# Substitutions in a minibinder for small, acid-soluble spore protein N

The starting design was a helical minibinder of 82 residues that laid its first and fifth helices against the helices of its target, small, acid-soluble spore protein N from Bacillaceae.

Target sequence, which may be one domain of the protein: MPYRKDKQQAFQAAEQAVAEATQAVGNIDSYPADAGAHIKRAEKEINEAEQQINKALTISSEHQHQQLDQYQQTIANLKQQLPNE

Starting binder sequence: SLEEARKRSIKRLVKILMPLIKNNPEAFKKAVLEVFGSENVGEELKEALNDITEESIVKLLMKKPDRKKAFTQMLFAKVAAQ

A model of the two together, with the target as the first chain:
């Protein structure tokens, strides 16, 4: 049975993972000579963030679900920014 | 050029974040104040706080590009804290 501490940790992990994925996608333009490697890194970060969001959705409160939905929209936007899905 | 690549990166980041920012304007304002309040960017900071647009935020981040990561992390943290 999840406790408040476990719910908060899962939510914070999802928030941090989305922030990392956002930064990785935002950086693909900063390294034009090595864009392929940065795109692959961004894809990995997006996958990690999706996993953390899905985990958080299983144990988080209804209030946190609203914020997790915004994180899912952010992830969908990140995927649309990447070439060659 | 490196400066053009940096500006493109910042523009992409802001475009990604803009829906989150518009849905959470108070969290955005808190994040901007926390990250930029001591960075000697008073005009750009005031502009971003008074007129939340892609242009005003890009202008602020271009003045202190090294704060881009801290701003992104703080924005998500303030959204989460609501």
């Amino acid at each position: 049975m999840p406790y408040r501490k476990d719910k908060q940790q899962a939510f914070q992990a999802a928030e941090q993972a989305v922030a990392e994925a956002t930064q990785a996608v935002g950086n693909i333009d900063s390294y034009p000579a090595d864009a392929g490697a940065h795109i692959k890194r961004a894809e990995k970060e997006i996958n990690e963030a999706e996993q953390q969001i899905n985990k958080a959705l299983t144990i988080s409160s209804e209030h946190q679900h609203q914020q997790l939905d915004q994180y899912q929209q952010t992830i969908a936007n990140l995927k649309q920014q990447l070439p060659n899905e | 050029s490196l400066e053009e690549a940096r500006k493109r990166s910042i523009k992409r980041l802001v475009k990604i974040l803009m829906p989150l920012i518009k849905n959470n304007p108070e969290a955005f304002k808190k994040a901007v104040l926390e990250v930029f309040g001591s960075e000697n960017v008073g005009e750009e900071l005031k502009e971003a706080l008074n007129d939340i647009t892609e242009e005003s935020i890009v202008k602020l981040l271009m003045k202190k590009p090294d704060r881009k990561k801290a701003f992104t992390q703080m924005l998500f943290a303030k959204v989460a804290a609501q």

All structures and outcomes here were predicted computationally rather than measured, and real binding may differ.

On binder helix 1, R12 formed a salt bridge with target D29, S9 hydrogen-bonded to target G26 and S30, I16 rested against target V25, L78 and Q81, and L17 met target T22. On helix 5, binder K69 and T72 lay beside target Q23, while binder F76 covered a patch formed by target E15, V18, A19, T22 and Y71. Each variant was built on, and compared with, the best design so far, called the incumbent.

## T72I

Binder T72, on helix 5, sat against target T22 and Q23. Replacing it with isoleucine was predicted to stabilize the complex greatly, and the variant became the incumbent.

I72 kept those neighbors and also reached target A19. Elsewhere, binder R12 and I16 lost touch with target V25, and binder K68 lost a hydrogen bond to target N27. Isoleucine retains threonine's branched shape but carries an ethyl group in place of the hydroxyl, which probably made it a better cover for the methyl groups of target A19 and T22.

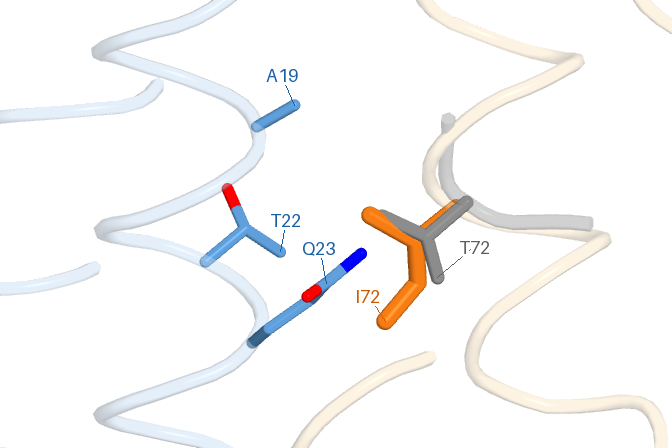
Close-up of T72I, with the old side chain in gray, the new one in orange and target A19, T22 and Q23 in blue. These views use one predicted model apiece and draw its polar contacts as dashes; a bond that most other predictions lack is treated as absent in the text.

## N23E+F76T

Binder N23, on helix 1, only grazed target Q70, whereas binder F76 spanned target E15, V18, A19, T22 and Y71. Together, these substitutions were expected to reduce affinity sharply.

The variant could not be placed reliably on the target, so its contacts were unknown. Exchanging a broad aromatic ring for a small polar side chain was the likelier cause, although this pair did not separate the two effects.

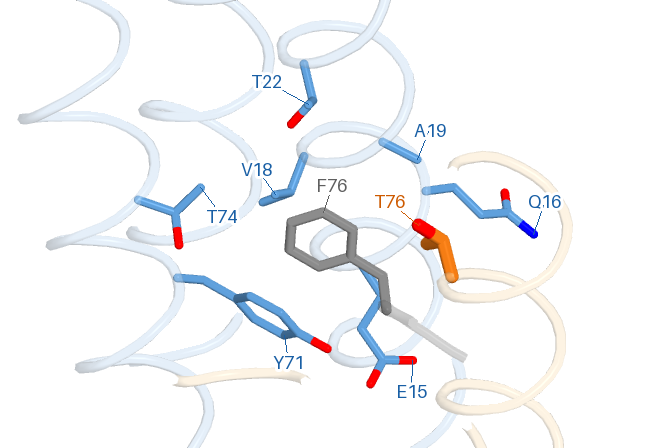
F76T is shown with target residues including E15, V18, A19, T22 and Y71.

## F76I

Here binder F76, on the same patch around target V18 and Y71, became isoleucine. The prediction was a strongly destabilized complex.

I76 still met target E15, V18, A19 and Y71 but no longer reached T22. That modest difference hardly explained so large a penalty. Possibly a shorter side chain, branched close to the backbone, touched the same residues without filling the space between them as a flat ring did.

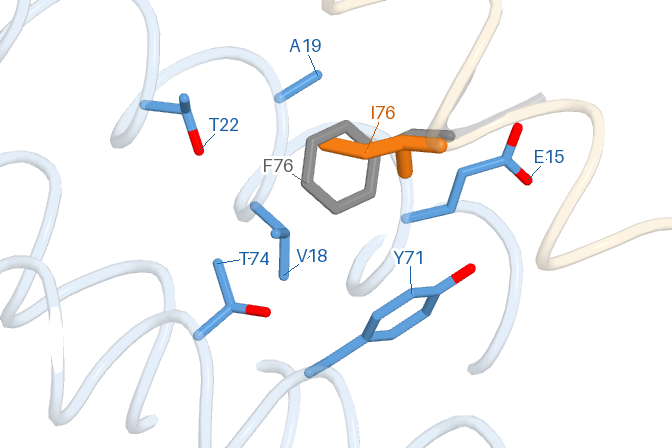
F76I appears among target E15, V18, A19, T22, Y71 and T74.

## A77S

Binder A77, on helix 5, made only glancing contact with target E15. With serine there, expected affinity was essentially unchanged, and the incumbent stayed.

S77 likewise just brushed E15, suggesting that this edge of the interface had room for a hydroxyl but little use for one.

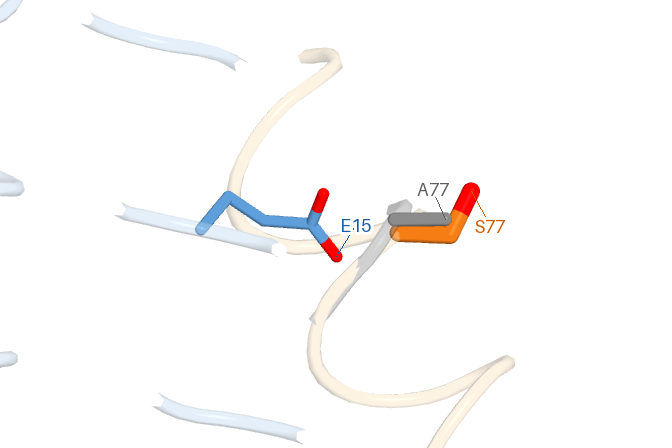
A77S is shown beside target E15.

## S9G

In the incumbent, binder S9 on helix 1 hydrogen-bonded to the backbone of target G26. Removing its side chain left the predicted stability of the complex about the same, and glycine was not adopted.

G9 lost that bond and only skimmed target D29, while binder K68 gained a hydrogen bond to target S30. The new bond may have compensated, or the old one may have been worth little, as is common where water competes for the same groups.

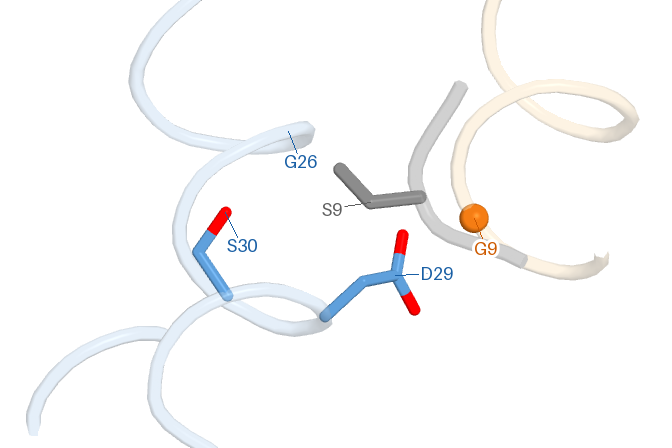
S9G is drawn with target G26, D29 and S30.

## L13T+A77S

Binder L13, on helix 1, lightly touched target T22, and binder A77 lay at the fringe of target E15. This pair of substitutions was expected to enhance affinity, and both were carried forward.

T13 made faint contact with target T22 and G26, and S77 remained marginal. Binder R8 and R12 settled against target D29, while binder F76 lost contact with target T22. Because A77S alone had been neutral, L13T probably supplied the gain, though the two could have cooperated. A smaller residue may have let helix 1 seat itself more comfortably.

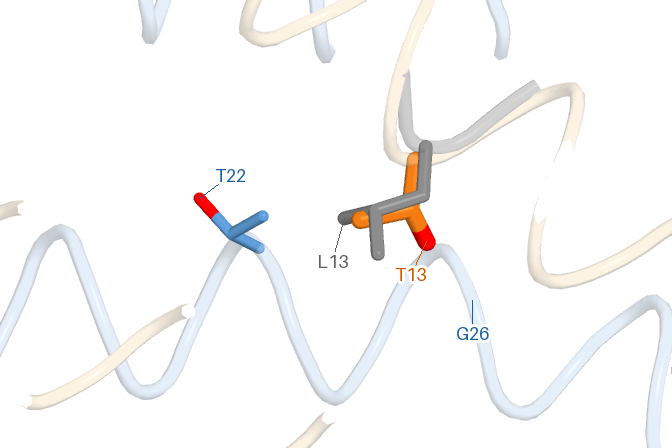
L13T is shown near target T22 and G26.

## A5H+F76R

Binder A5, early in helix 1, was just within reach of target D29, S30 and P32, and binder F76 now rested on target E15, V18, A19 and Y71. Introducing histidine and arginine was predicted to destabilize the complex severely.

No dependable binding arrangement emerged. Arginine might seem a good partner for target E15, but its charged tip probably suited the nonpolar surface around V18 and A19 poorly. A contribution from A5H could not be excluded.

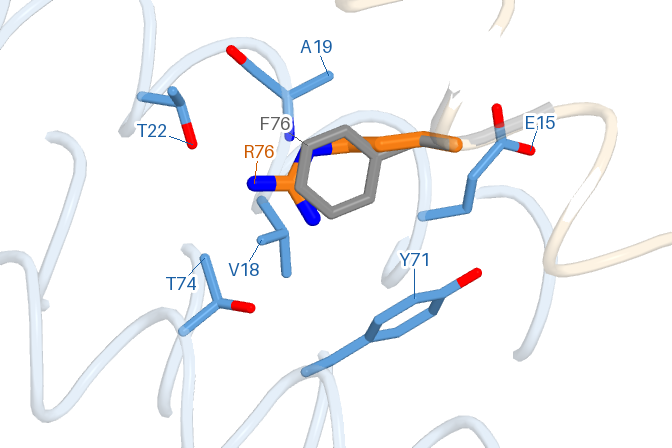
F76R, laid onto the earlier design's pose, is shown with target E15, V18, A19, T22, Y71 and T74.

## S9E+R12Q

Binder S9 hydrogen-bonded to target G26 and S30 and touched D29. One helical turn along, binder R12 formed the salt bridge to D29 and a hydrogen bond to target Q81. Changing both was expected to reduce affinity greatly.

The binder's position became too uncertain to assign contacts. Glutamine removed the positive charge paired with target D29, and glutamate put a negative charge nearby, so attraction may have turned into repulsion. Neither substitution could be blamed individually.

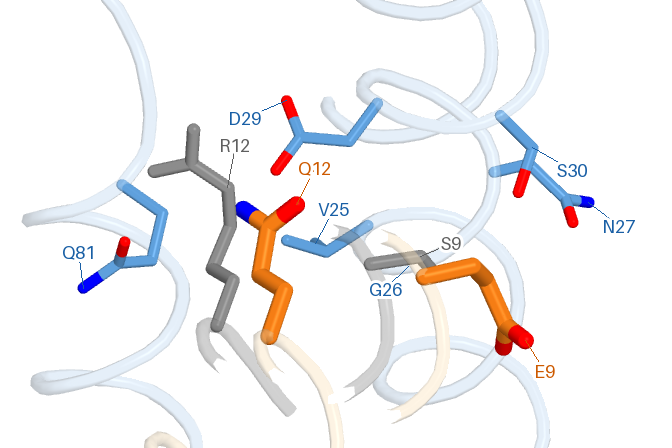
S9E+R12Q is drawn with target residues including G26, D29, S30 and Q81.

## K69D

Binder K69, on helix 5, leaned against target Q23. Reversing its charge with aspartate was predicted to stabilize the complex, and this variant took over as the incumbent.

D69 stayed against Q23 and added a backbone hydrogen bond to it. Binder R12 gained contact with target P83 and lost its close packing with D29, though the salt bridge remained, and binder S9 lost its bond to target S30. A backbone bond needs no particular side chain, so the benefit may have come from a small shift in the helix. The contacts did not establish a role for the charge.

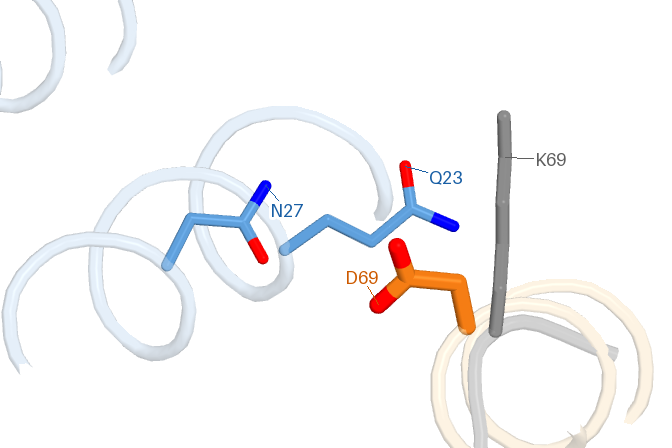
K69D appears next to target Q23 and N27.

## L17S

On helix 1, binder L17 pressed against target T22. Serine in its place was expected to reduce affinity by a wide margin.

S17 scarcely reached T22. Binder I16 traded packing against target N77 for V25, and binder S9 regained its bond to target S30. Leucine had probably shielded the methyl group of T22 from water, a job for which serine was too short and polar. A residue with few partners could thus still matter greatly.

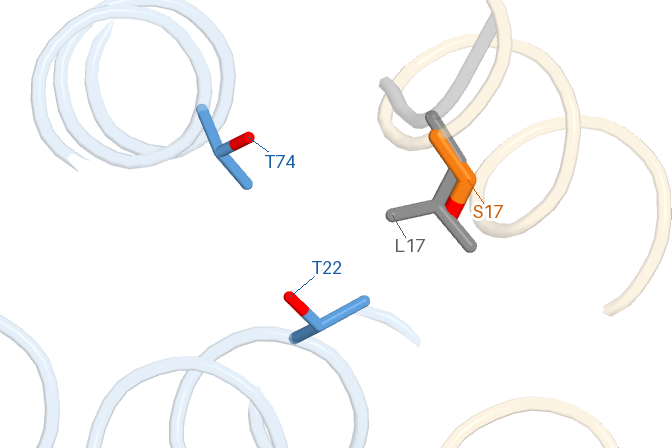
L17S is shown with target T22 and T74.

## I72A

Binder I72 covered target A19, T22 and Q23. Trimming it to alanine was predicted to destabilize the complex heavily.

A72 had no persistent contact with the target. Helix 1 also rearranged, with binder R12 gaining target V25 and I28 but losing P83, and binder K15 leaving target Q81. Together with T72I, this suggested that position 72 needed enough nonpolar bulk to bridge the gap between the helices.

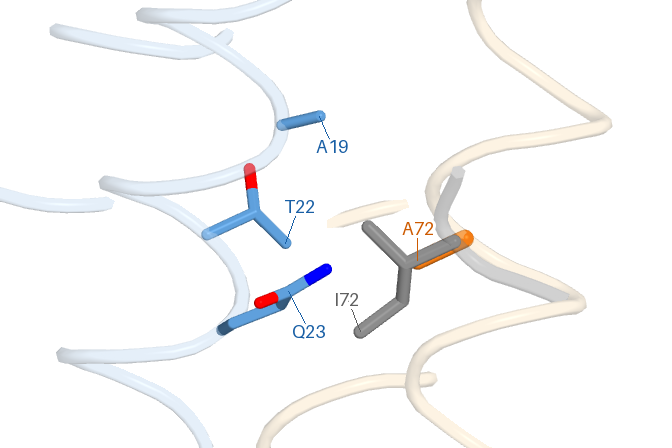
I72A is drawn opposite target A19, T22 and Q23.

## N23S

Binder N23 sat at the rim of the interface, grazing target Q70. Serine made no appreciable difference to expected affinity and was not kept.

S23 was similarly peripheral, and binder Q73 gained packing and a hydrogen bond with target Q23, to no evident benefit. This tolerance fitted the idea that F76T had driven the earlier N23E+F76T result, although serine did not test the effect of a negative charge.

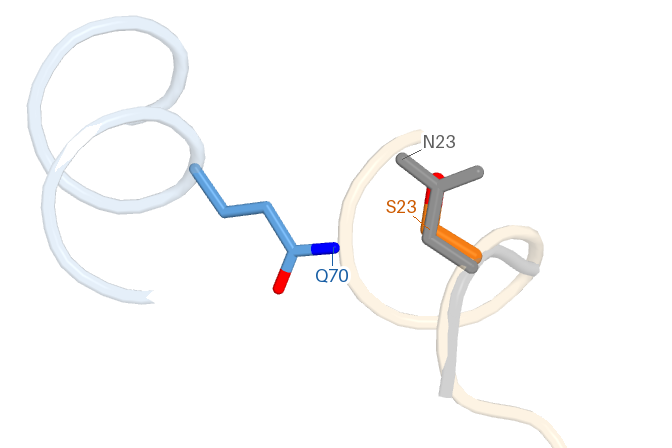
N23S is shown beside target Q70.

## F76L+Q82I

Binder F76 lay on target E15, V18, A19 and Y71, while the binder's terminal Q82 made a backbone hydrogen bond to target H63. The double substitution was predicted to destabilize the complex, and the incumbent stood.

I82 preserved the bond to H63. L76 retained target V18, A19 and Y71 and added a backbone hydrogen bond to Y71, but lost E15. Leucine plausibly replaced only part of the ring's surface, though its effect was not isolated from that of Q82I.

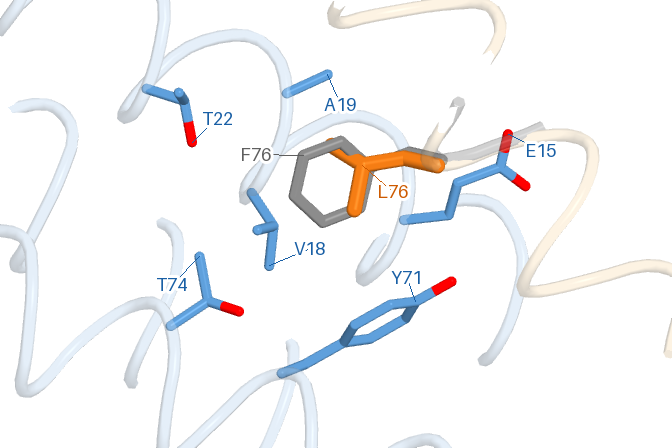
F76L appears with target E15, V18, A19, T22, Y71 and T74.

## R8D

Binder R8, on helix 1, lay against target D29. After a switch to aspartate, the complex was predicted to be about as stable as before, so arginine stayed.

D8 still touched D29. Binder R12 and I16 picked up target V25, and I16 stopped packing against target N77. That an acid was tolerated beside another acid suggested that position 8 was fairly exposed to solvent, and that binder R12 provided the more important charge pairing.

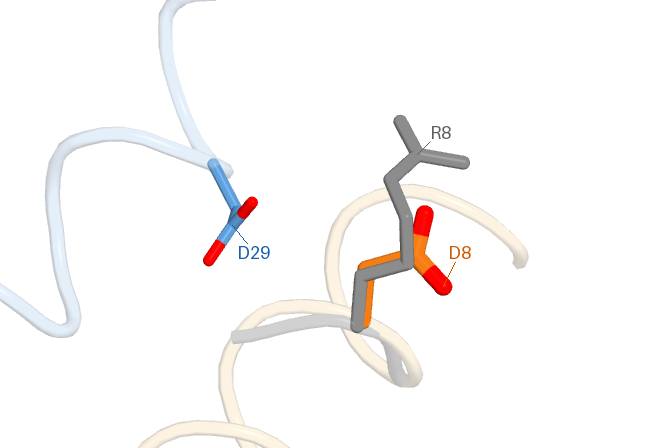
R8D is drawn alongside target D29.

## L45Y+Q73D

Binder L45, on helix 3, had no lasting contact with the target, and binder Q73, on helix 5, only skirted target E15, Q16, A19 and Q23. Expected affinity held roughly level with tyrosine and aspartate, and neither was carried forward.

Y45 remained out of the interface, D73 hydrogen-bonded to target Q23, and binder I16 gained target V25. The added bond at the rim may simply have replaced one with water.

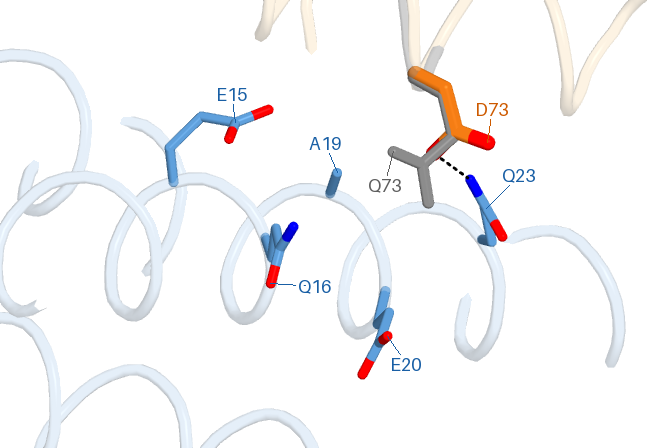
Q73D is shown with target E15, Q16, A19, E20 and Q23.

## I72H

Binder I72, seated on target A19, T22 and Q23, was exchanged for histidine. This was expected to reduce affinity steeply.

H72 touched T22 and Q23 and hydrogen-bonded to T22, but lost A19. Among other shifts on helix 1, binder R12 exchanged packing against target Q81 and P83 for V25 and G26. Size alone was apparently insufficient: threonine, alanine and histidine all missed target A19, and all fared far worse in prediction than the nonpolar isoleucine that reached it.

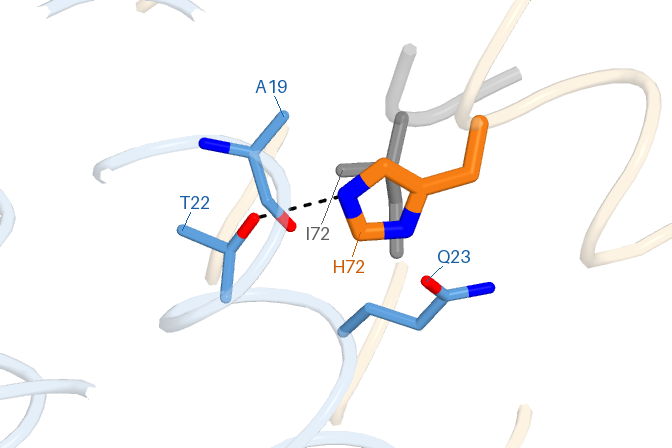
I72H appears beside target A19, T22 and Q23.

## F76R

Binder F76, with its ring against target E15, V18, A19 and Y71, was changed to arginine with no accompanying substitution. The complex was predicted to be greatly destabilized.

The variant had no trustworthy placement on the target. F76R was therefore enough to produce a large predicted loss without A5H, probably because a flexible, charged side chain could not reproduce the ring's broad nonpolar face.

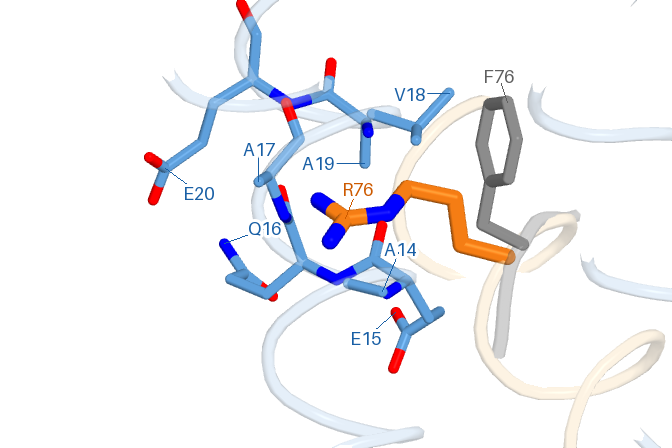
F76R, laid onto the earlier design's pose, is drawn with target residues A14 through E20.

## The design with L13T+K69D+I72 and S77 in place

The best design overall was L13T+K69D+T72I+A77S, a combination expected to enhance affinity greatly over the start. Its interface was predicted with confidence.

Final binder sequence: SLEEARKRSIKRTVKILMPLIKNNPEAFKKAVLEVFGSENVGEELKEALNDITEESIVKLLMKKPDRKDAFIQMLFSKVAAQ

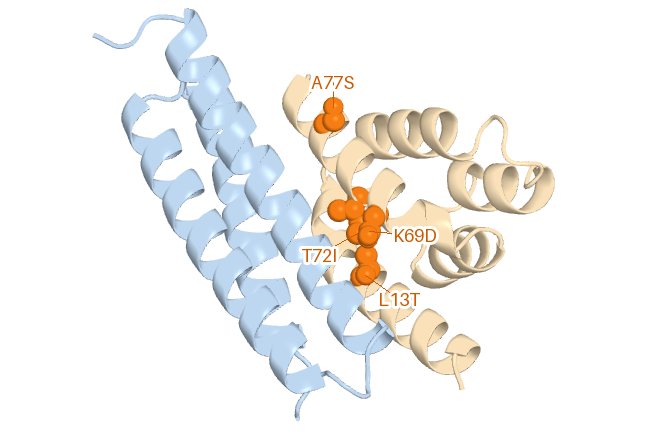
The whole final complex is shown with the target in pale blue, the binder in pale orange and the side chains that differ from the start as orange spheres.

## What this target wanted from a binder

Above all, the predictions favored well-fitted nonpolar side chains over target V18, A19, T22 and Y71. That meant an aromatic phenylalanine at binder position 76, an isoleucine reaching target A19 from position 72, and a leucine meeting target T22 from position 17. They also favored keeping binder R12 opposite target D29, although that arginine was only changed together with S9.

Threonine at binder position 13, tested alongside S77, and aspartate at 69 brought further predicted gains, possibly by adjusting how the helices sat. Binder positions 8, 23, 45, 73 and 77 each tolerated a substitution, and position 9 accepted glycine, but extra side-chain hydrogen bonds at the rim offered no clear benefit.

The predictions argued against small or polar residues at binder positions 17 and 72, against replacing the ring at 76 with a charged, polar or even aliphatic side chain, and against adding an acid near target D29 while removing its salt-bridge partner.